Designing a minibinder for a ribonuclease P protein

The target is the protein component of ribonuclease P from Desulfobacterales, part of the enzyme that trims precursor tRNAs. Its site combines a largely hydrophobic patch of helix and strand with a region rich in arginine and lysine.

Target sequence: MEHTAPTIRHRFSKDDRLLARAEFVHLATNAPRVSDRYFIAFFASAKKQNSRIGITVSRKVGNAVTRNRIKRLAREFFRHHRNMLTRPLDVHLIAKREAAGSGGQTVFLSLENIFRRIESFKK

Starting binder, 90 residues: DEEALLIATAQLNAVSGIDIEPDKKGDDFIIILYSEDPDDEGEDGEPELVVENLTFDQFLSVLFKLVKKEIGEENAKKLIKPIAEYFESQ

Here is the predicted structure of the unmutated complex.
Amino acid sequence: MEHTAPTIRHRFSKDDRLLARAEFVHLATNAPRVSDRYFIAFFASAKKQNSRIGITVSRKVGNAVTRNRIKRLAREFFRHHRNMLTRPLDVHLIAKREAAGSGGQTVFLSLENIFRRIESFKK
Amino acid sequence: DEEALLIATAQLNAVSGIDIEPDKKGDDFIIILYSEDPDDEGEDGEPELVVENLTFDQFLSVLFKLVKKEIGEENAKKLIKPIAEYFESQ
Repeated sequence: MEHTAPTIRHRFSKDDRLLARAEFVHLATNAPRVSDRYFIAFFASAKKQNSRIGITVSRKVGNAVTRNRIKRLAREFFRHHRNMLTRPLDVHLIAKREAAGSGGQTVFLSLENIFRRIESFKK
Repeated sequence: DEEALLIATAQLNAVSGIDIEPDKKGDDFIIILYSEDPDDEGEDGEPELVVENLTFDQFLSVLFKLVKKEIGEENAKKLIKPIAEYFESQ
């Protein structure tokens, strides 16, 4: 019997990911940014009704374990804190070298700061 | 500066859907292409392609060739430009 799961597990889904090339081109060429010591975020109004995030961690930041950990932390943050963005936004988040070795609390505080600054951005 | 290269490389890779690592080693340039699914969880994959000992002009030509077929000539020029500017300024 297939378990079709009446229980929905909270997770980062494909719909939460920024995947279309046209949207990345727009963010790369026309979008404002905020950054701090650990991350850089480009953001623009989303064409869909929900905010989405694309996360890039360069190999210069660390090995695969480190990069996957940073991506997982960022996805977890987005899953729980996306409502900080009161309008639907597309966000391209880029990790900096300093994010390597940073604890989960440090990453969450950085992302919270970044999302707060994005939300404060006029227009 | 190094942050500018990080941003430009990340944007190029996100737009093109390929995983390119451009760098300079001594007086020469290197491009490493990785063949990884963005959603995979695992150890670093083996490089798909390593092109080293490139002059600056060869480096730009290889970068352009790798991304042009994915994103077109206009986008390739736009997104390669900041990488070229970084390495030209050293």

Every structure and outcome here is a computed prediction, untested by experiment. Each step mutates the binder and is compared with the running best, at first the starting design.

Step 1 puts histidine in place of Ala14, tryptophan in place of Ser16 and glutamine in place of Glu21. The old residues meet target Phe24, Arg21 (through a backbone hydrogen bond) and Lys60, respectively. The modelled interaction gets much weaker, and no reliable pose emerges. The large rings may crowd the end of the binder's first helix.

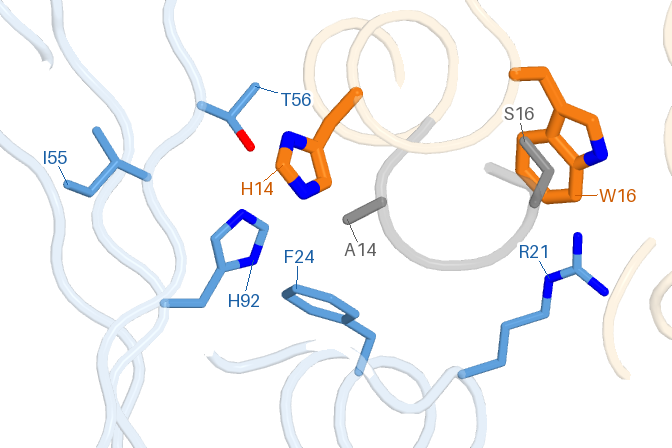
Histidine in place of Ala14 and tryptophan in place of Ser16, overlaid on the earlier pose near target Arg21 and Phe24, with old side chains gray, new ones orange and target residues blue. Only one of the repeated predictions is pictured each time, with dashes for its possible hydrogen bonds; the text counts only contacts that most of the models share.

Step 2 tries lysine in place of Leu6, which rests against target Ile94 and Lys96, and aspartate in place of Glu70, which pairs with target Arg21. The modelled interaction weakens sharply, leaving the binder's placement uncertain. Lysine probably suits these hydrophobic and basic neighbours poorly, and the shorter acid may also contribute.

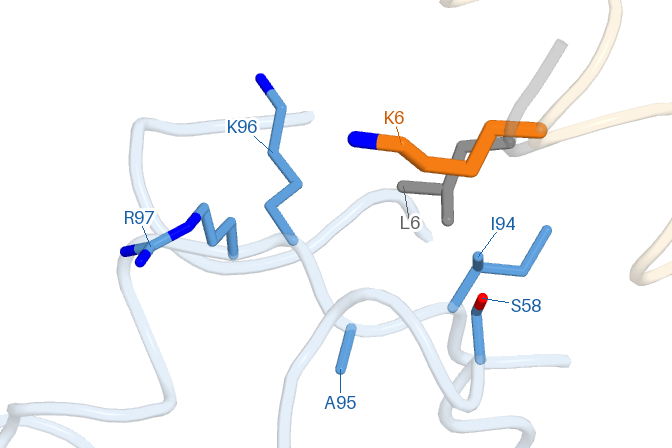
Lysine in place of Leu6, near target Ile94 and Lys96.

Step 3 brings threonine in place of Ile32, which has no consistent target contact, and glutamate in place of Gly42, a loop residue whose backbone hydrogen-bonds to target Asn68. The modelled interaction gets stronger, and both mutations carry forward. Glu42 only grazes target Ala64 and Val65, but binder Asp37 gains salt bridges to Arg59 and Arg67, and binder Asp39 to Arg75. The acidic loop may now sit better against these arginines.

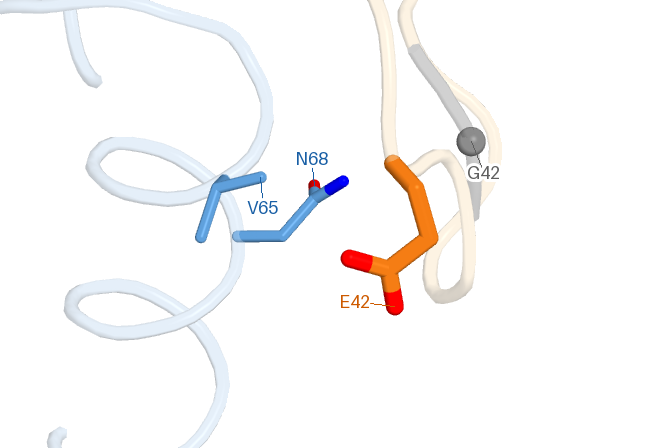
Glutamate in place of Gly42, near target Val65 and Asn68.

Step 4 has tyrosine in place of Glu21, tryptophan in place of Tyr34 and lysine in place of Asp39. Glu21 pairs with target Lys60, Tyr34 lies against Arg59, and Asp39 pairs with Arg17 and Arg75. The modelled interaction is about unchanged, so the running best stays. Both new rings touch target Arg59, and Lys39 makes a backbone hydrogen bond to Asn68. These contacts may offset the lost salt bridges.

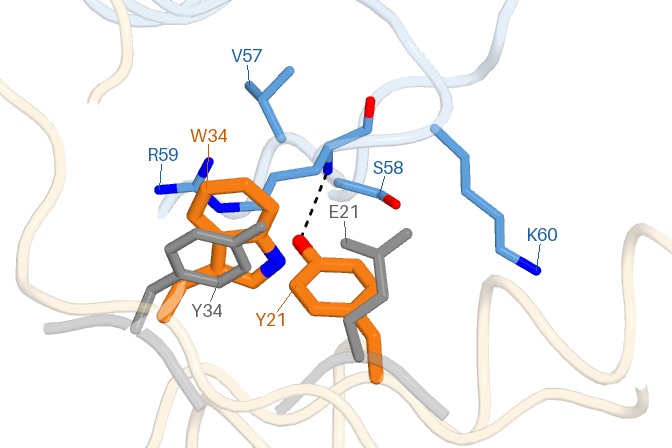
Tyrosine in place of Glu21 and tryptophan in place of Tyr34, near target Arg59 and Lys60.

Step 5 uses glycine in place of Ala10, which sits against target Thr56 and Ile94, and glutamate in place of Asp39, the partner of target Arg17 and Arg75. The result is a much weaker modelled interaction with no dependable pose. Glycine is the likelier cause, since it removes a methyl group from the interface and tends to destabilize helices, while glutamate keeps the charge.

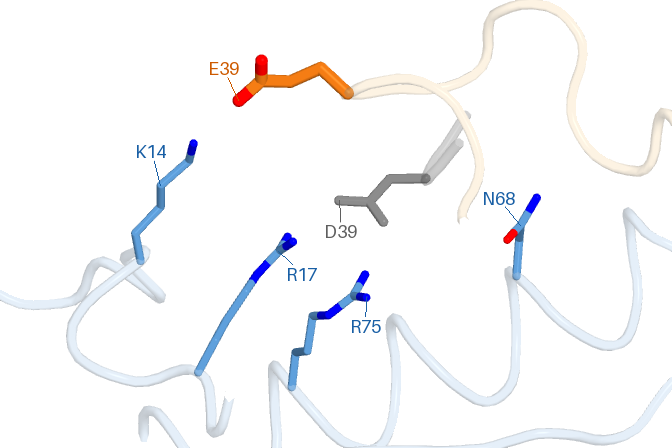
Glutamate in place of Asp39, overlaid on the earlier pose near target Arg17 and Arg75.

Step 6 introduces arginine in place of Leu5, isoleucine in place of Val15 and glutamate in place of Asp44. Leu5 skims target Lys60, Val15 touches Arg21, Phe24 and Val25, and Asp44 pairs with Arg59 and Arg67. The modelled interaction gets weaker. Ile15 and Glu44 keep those contacts, but Arg5 brings positive charge near target Lys60, which loses its salt bridge to binder Glu21. Repulsion is a plausible reason.

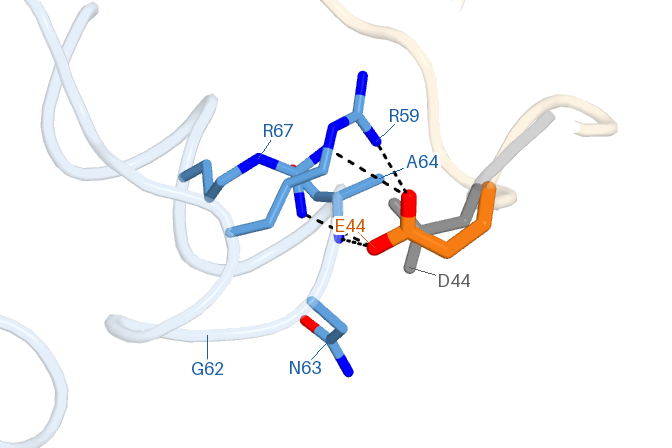
Glutamate in place of Asp44, near target Arg59, Ala64 and Arg67.

Step 7 combines methionine in place of Gln11, glycine in place of Glu21 and asparagine in place of Asp44. Gln11 touches target Ala28, while the acids pair with target Lys60 and with Arg59 and Arg67, respectively. Here the modelled interaction gets far weaker. Met11 also reaches target Phe24 and Val25, but Gly21 and Asn44 make no lasting contact, and binder Glu70 loses Arg21. Shedding several charge pairs at once, or loosening a strand with glycine, may be responsible.

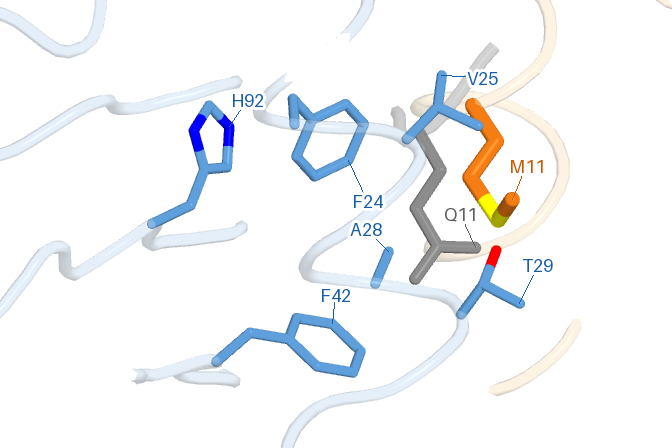
Methionine in place of Gln11, near target Phe24, Val25 and Ala28.

Step 8 puts lysine in place of Ala10, beside target Thr56 and Ile94, and asparagine in place of both Asp37 and Asp44, which pair with target Arg59 and Arg67. The modelled interaction weakens greatly. Lys10 touches target Phe24 and hydrogen-bonds to Thr56, the asparagines lose contact, and the pose shifts. A long, charged side chain in a largely hydrophobic spot may displace the helix, just as the loop loses its charge pairs.

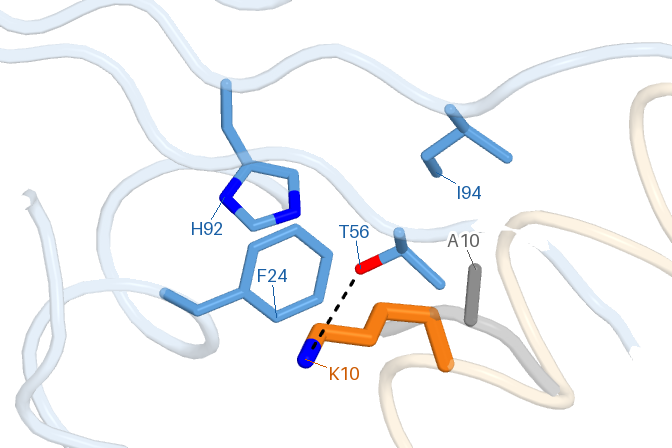
Lysine in place of Ala10, near target Phe24, Thr56 and Ile94.

Step 9 tries isoleucine in place of Glu21, tyrosine in place of Asp37 and glutamate in place of Asp39. The old acids pair, in turn, with target Lys60, with Arg59 and Arg67, and with Arg17 and Arg75. The modelled interaction holds roughly level, and nothing carries forward. Ile21 meets target Arg59, Tyr37 meets Ala64, and Glu39 keeps the bridge to Arg75. The acids at 21 and 37 appear replaceable, and tolerance of Glu39 points further toward glycine in step 5.

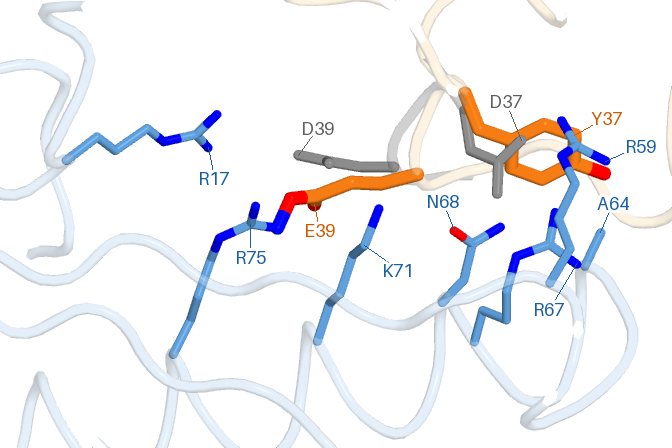
Glutamate in place of Asp39 and tyrosine in place of Asp37, near target Ala64, Arg67 and Arg75.

Step 10 brings glutamate in place of Ile7, asparagine in place of Asp37 and glutamate in place of Asp39. Ile7 lies against target Ile40 and Phe42, and the aspartates pair with the same arginines as before. A weaker modelled interaction follows. Glu7 gains a salt bridge to target Arg33 but loses Ile40, Asn37 only brushes its former partners, and Glu39 keeps its bridges. Since step 9 tolerates changes at 37 and 39, lost hydrophobic packing at 7 is the likelier cost.

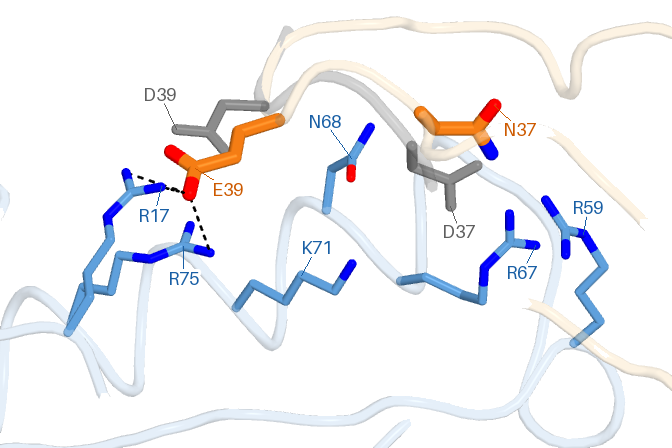
Glutamate in place of Asp39 and asparagine in place of Asp37, near target Arg17, Arg59, Arg67 and Arg75.

Step 11 has alanine in place of Val15, glutamate in place of Asp44 and serine in place of Glu52. Val15 touches target Arg21, Phe24 and Val25, Asp44 pairs with Arg59 and Arg67, and Glu52 has no regular contact. The modelled interaction strengthens, making this the running best. Ala15 still meets target Phe24 and Val25, and the backbone bond to Arg21 passes to binder Ser16. Glu44 lacks the old salt bridges, and Ser52 stays clear of the target. A smaller residue at 15 may seat the helix better, though the contacts do not clearly explain the gain.

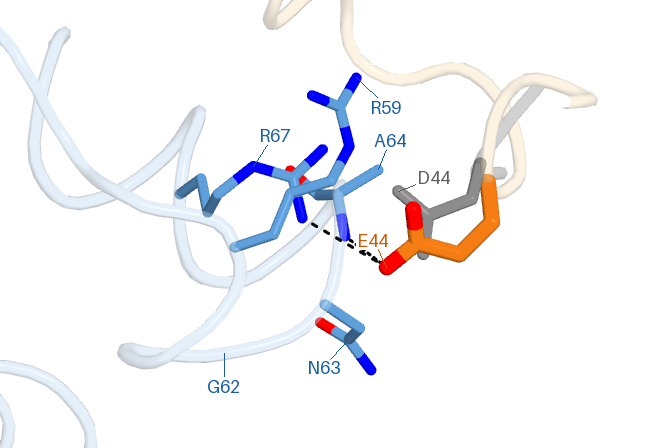
Glutamate in place of Asp44, near target Asn63 and Ala64.

Step 12 uses tryptophan in place of Ala10, lysine in place of Glu21 and threonine in place of Pro22. Ala10 faces target Thr56 and Ile94, Glu21 pairs with Lys60, and Pro22 grazes that lysine. The modelled interaction gets much weaker. Trp10 adds contacts with target Ala28, Phe42 and His92, Lys21 lies against Arg59, and Thr22 makes a backbone bond to Lys60. Yet binder Gln11 loses Phe42 and Ala15 loses Phe24, suggesting that the large ring props the helix away.

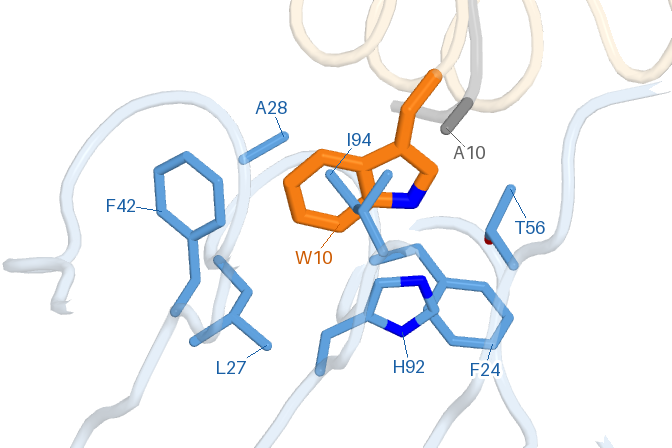
Tryptophan in place of Ala10, near target Phe42, Thr56, His92 and Ile94.

Step 13 introduces methionine in place of Glu2, which skims target Arg97, and histidine in place of Ala10, next to target Thr56 and Ile94. The modelled interaction weakens by a wide margin. Met2 meets target Lys60 and His10 hydrogen-bonds to Thr56, but binder Gln11, Ala14 and Ser16 lose their contacts with Phe42, Phe24 and Arg21, respectively. Bulk at 10 again seems to unseat the rest of the helix.

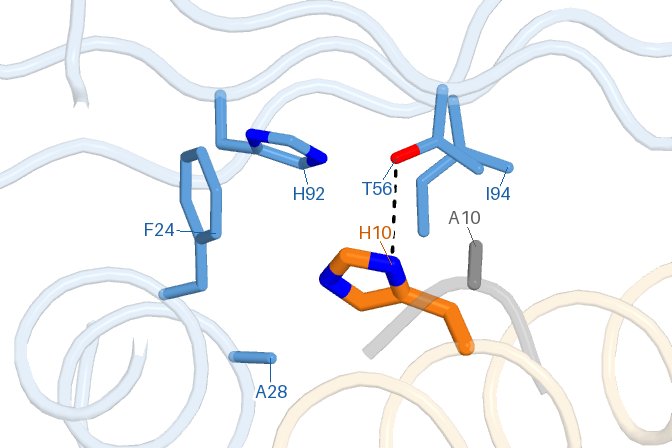
Histidine in place of Ala10, near target Thr56, His92 and Ile94.

Step 14 combines methionine in place of Leu6, glutamate in place of Gln11 and leucine in place of Asn75. Leu6 now touches target Ser58, Gln11 touches Ala28 and Phe42, and Asn75 touches Val25. The modelled interaction gets far weaker, and the pose cannot be trusted. Burying a charge at 11 could be costly, but the mutations cannot be separated.

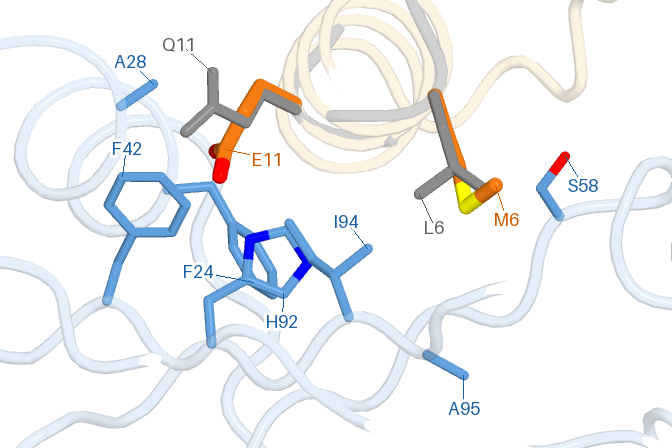
Glutamate in place of Gln11 and methionine in place of Leu6, overlaid on the earlier pose near target Ala28, Phe42 and Ser58.

Step 15 puts glutamine in place of Asp39 and aspartate in place of Glu43, loop residues that at this point only brush target Asn68 and Ala64, respectively. The modelled interaction changes little, and the running best stands. Gln39 has no stable contact and Asp43 still grazes target Ala64, so there was probably little to lose.

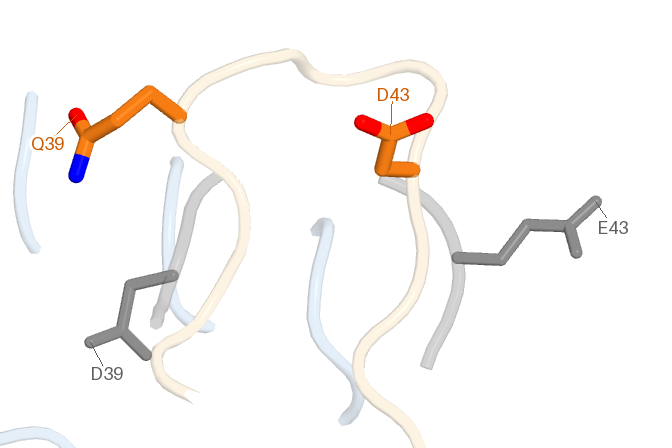
Glutamine in place of Asp39 and aspartate in place of Glu43, with the old binder overlaid on the new pose and no target residue near enough to show.

Step 16 tries glycine in place of Glu36, asparagine in place of Asp37 and glutamate in place of Asp40, none of which holds a steady target contact in the running best. The modelled interaction gets stronger, and all three carry forward. Among the new residues only Glu40 reaches the target, lightly, at Asn68 and Lys71. Nearby, binder Pro38 gains a backbone bond to Lys71, Glu41 settles against Asn68, and Glu42 pairs with Arg59. The benefit probably comes indirectly, from a reshaped loop.

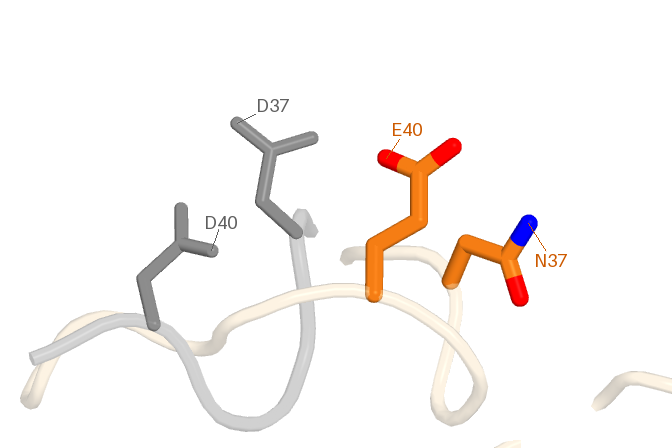
Glutamate in place of Asp40 and asparagine in place of Asp37, with the old binder overlaid on the new pose and no target residue near enough to show.

Step 17 brings glutamine in place of Leu6, glutamine in place of Glu41 and aspartate in place of Lys78. Leu6 touches target Ser58, Glu41 meets Asn68 and pairs with Arg72, and Lys78 rests on Thr29. The modelled interaction weakens. Gln6 hydrogen-bonds to the backbone of target Ala95, while Gln41 and Asp78 make only glancing contacts. Binder Glu42 also loses its bridges to Arg59, Arg67 and Lys71, so neutralizing its neighbour may disturb the whole loop.

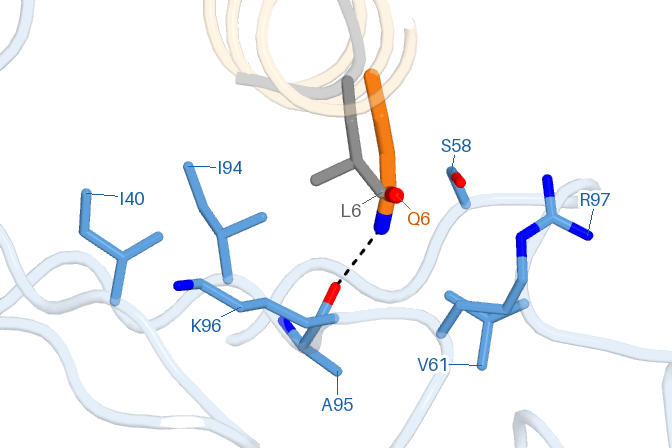
Glutamine in place of Leu6, near target Ser58, Ile94 and Ala95.

Step 18 has isoleucine in place of Pro22, which skims target Lys60, and arginine in place of Glu42, which pairs with target Arg59, Arg67 and Lys71. The modelled interaction stays about the same, so neither is kept. Arg42 retains a backbone bond to target Asn68 but brings like charge near Arg59. New contacts, including Ile22's backbone bond to target Lys60, may compensate, or the lost salt bridges may matter less than they appear to.

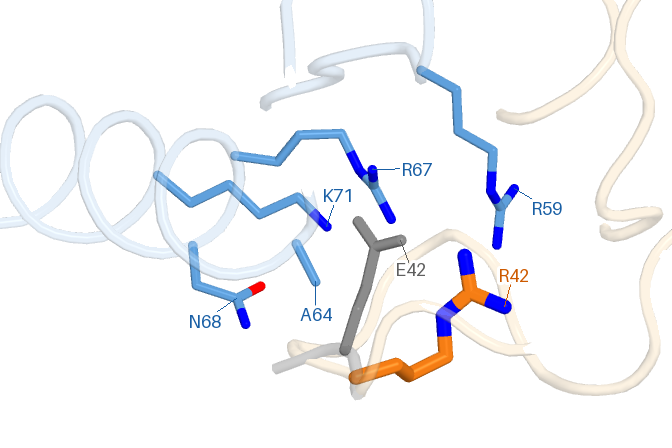
Arginine in place of Glu42, near target Arg59, Arg67 and Lys71.

The best design overall comes from step 16 and holds the mutations of steps 3, 11 and 16. Its modelled interaction is much stronger than the starting design's, and its interface is predicted with confidence.

Final sequence: DEEALLIATAQLNAASGIDIEPDKKGDDFIITLYSGNPDEEEEEGEPELVVSNLTFDQFLSVLFKLVKKEIGEENAKKLIKPIAEYFESQ

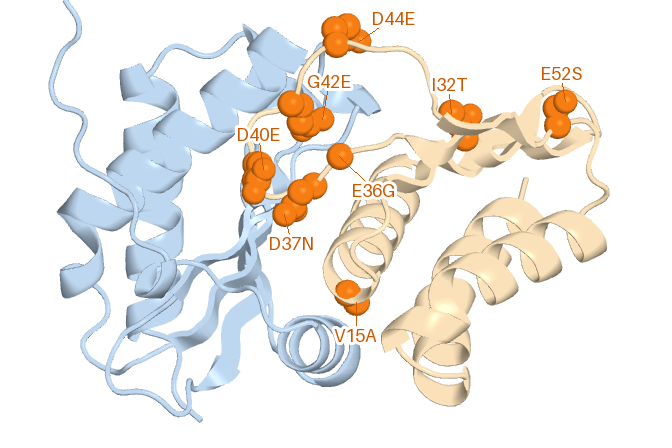
The whole final complex, with the target pale blue, the binder pale orange and side chains that differ from the start as orange spheres.

The predictions favor a binder whose first helix lies close against the target's hydrophobic patch. That means alanine at 10, facing target Thr56 and Ile94, small residues at 14 and 15 against Phe24, and a hydrophobic residue at 7 against Ile40 and Phe42. Leu6 and Gln11 are worth keeping, as is Ser16's backbone bond to target Arg21. Binder Glu3 and Glu70 pair with target Lys96 and Arg21, while Asn75, Lys78 and Leu79 cover target Val25, Thr29 and Ala28.

On the basic side, the predictions favor an acidic loop, with binder Glu41 at target Arg72, Glu42 among Arg59, Arg67 and Lys71, and backbone bonds from residues 38, 39 and 42. Individual salt bridges look negotiable, since binder positions 21, 37, 39, 42 and 44 each give them up in some variant without a net loss. The changes to avoid are glycine or bulk at 10, charge at 6, 7 or 11, and positive charge at 5, near target Lys60. Every step changes several residues together, so these preferences remain inferences, firmest for alanine at 10.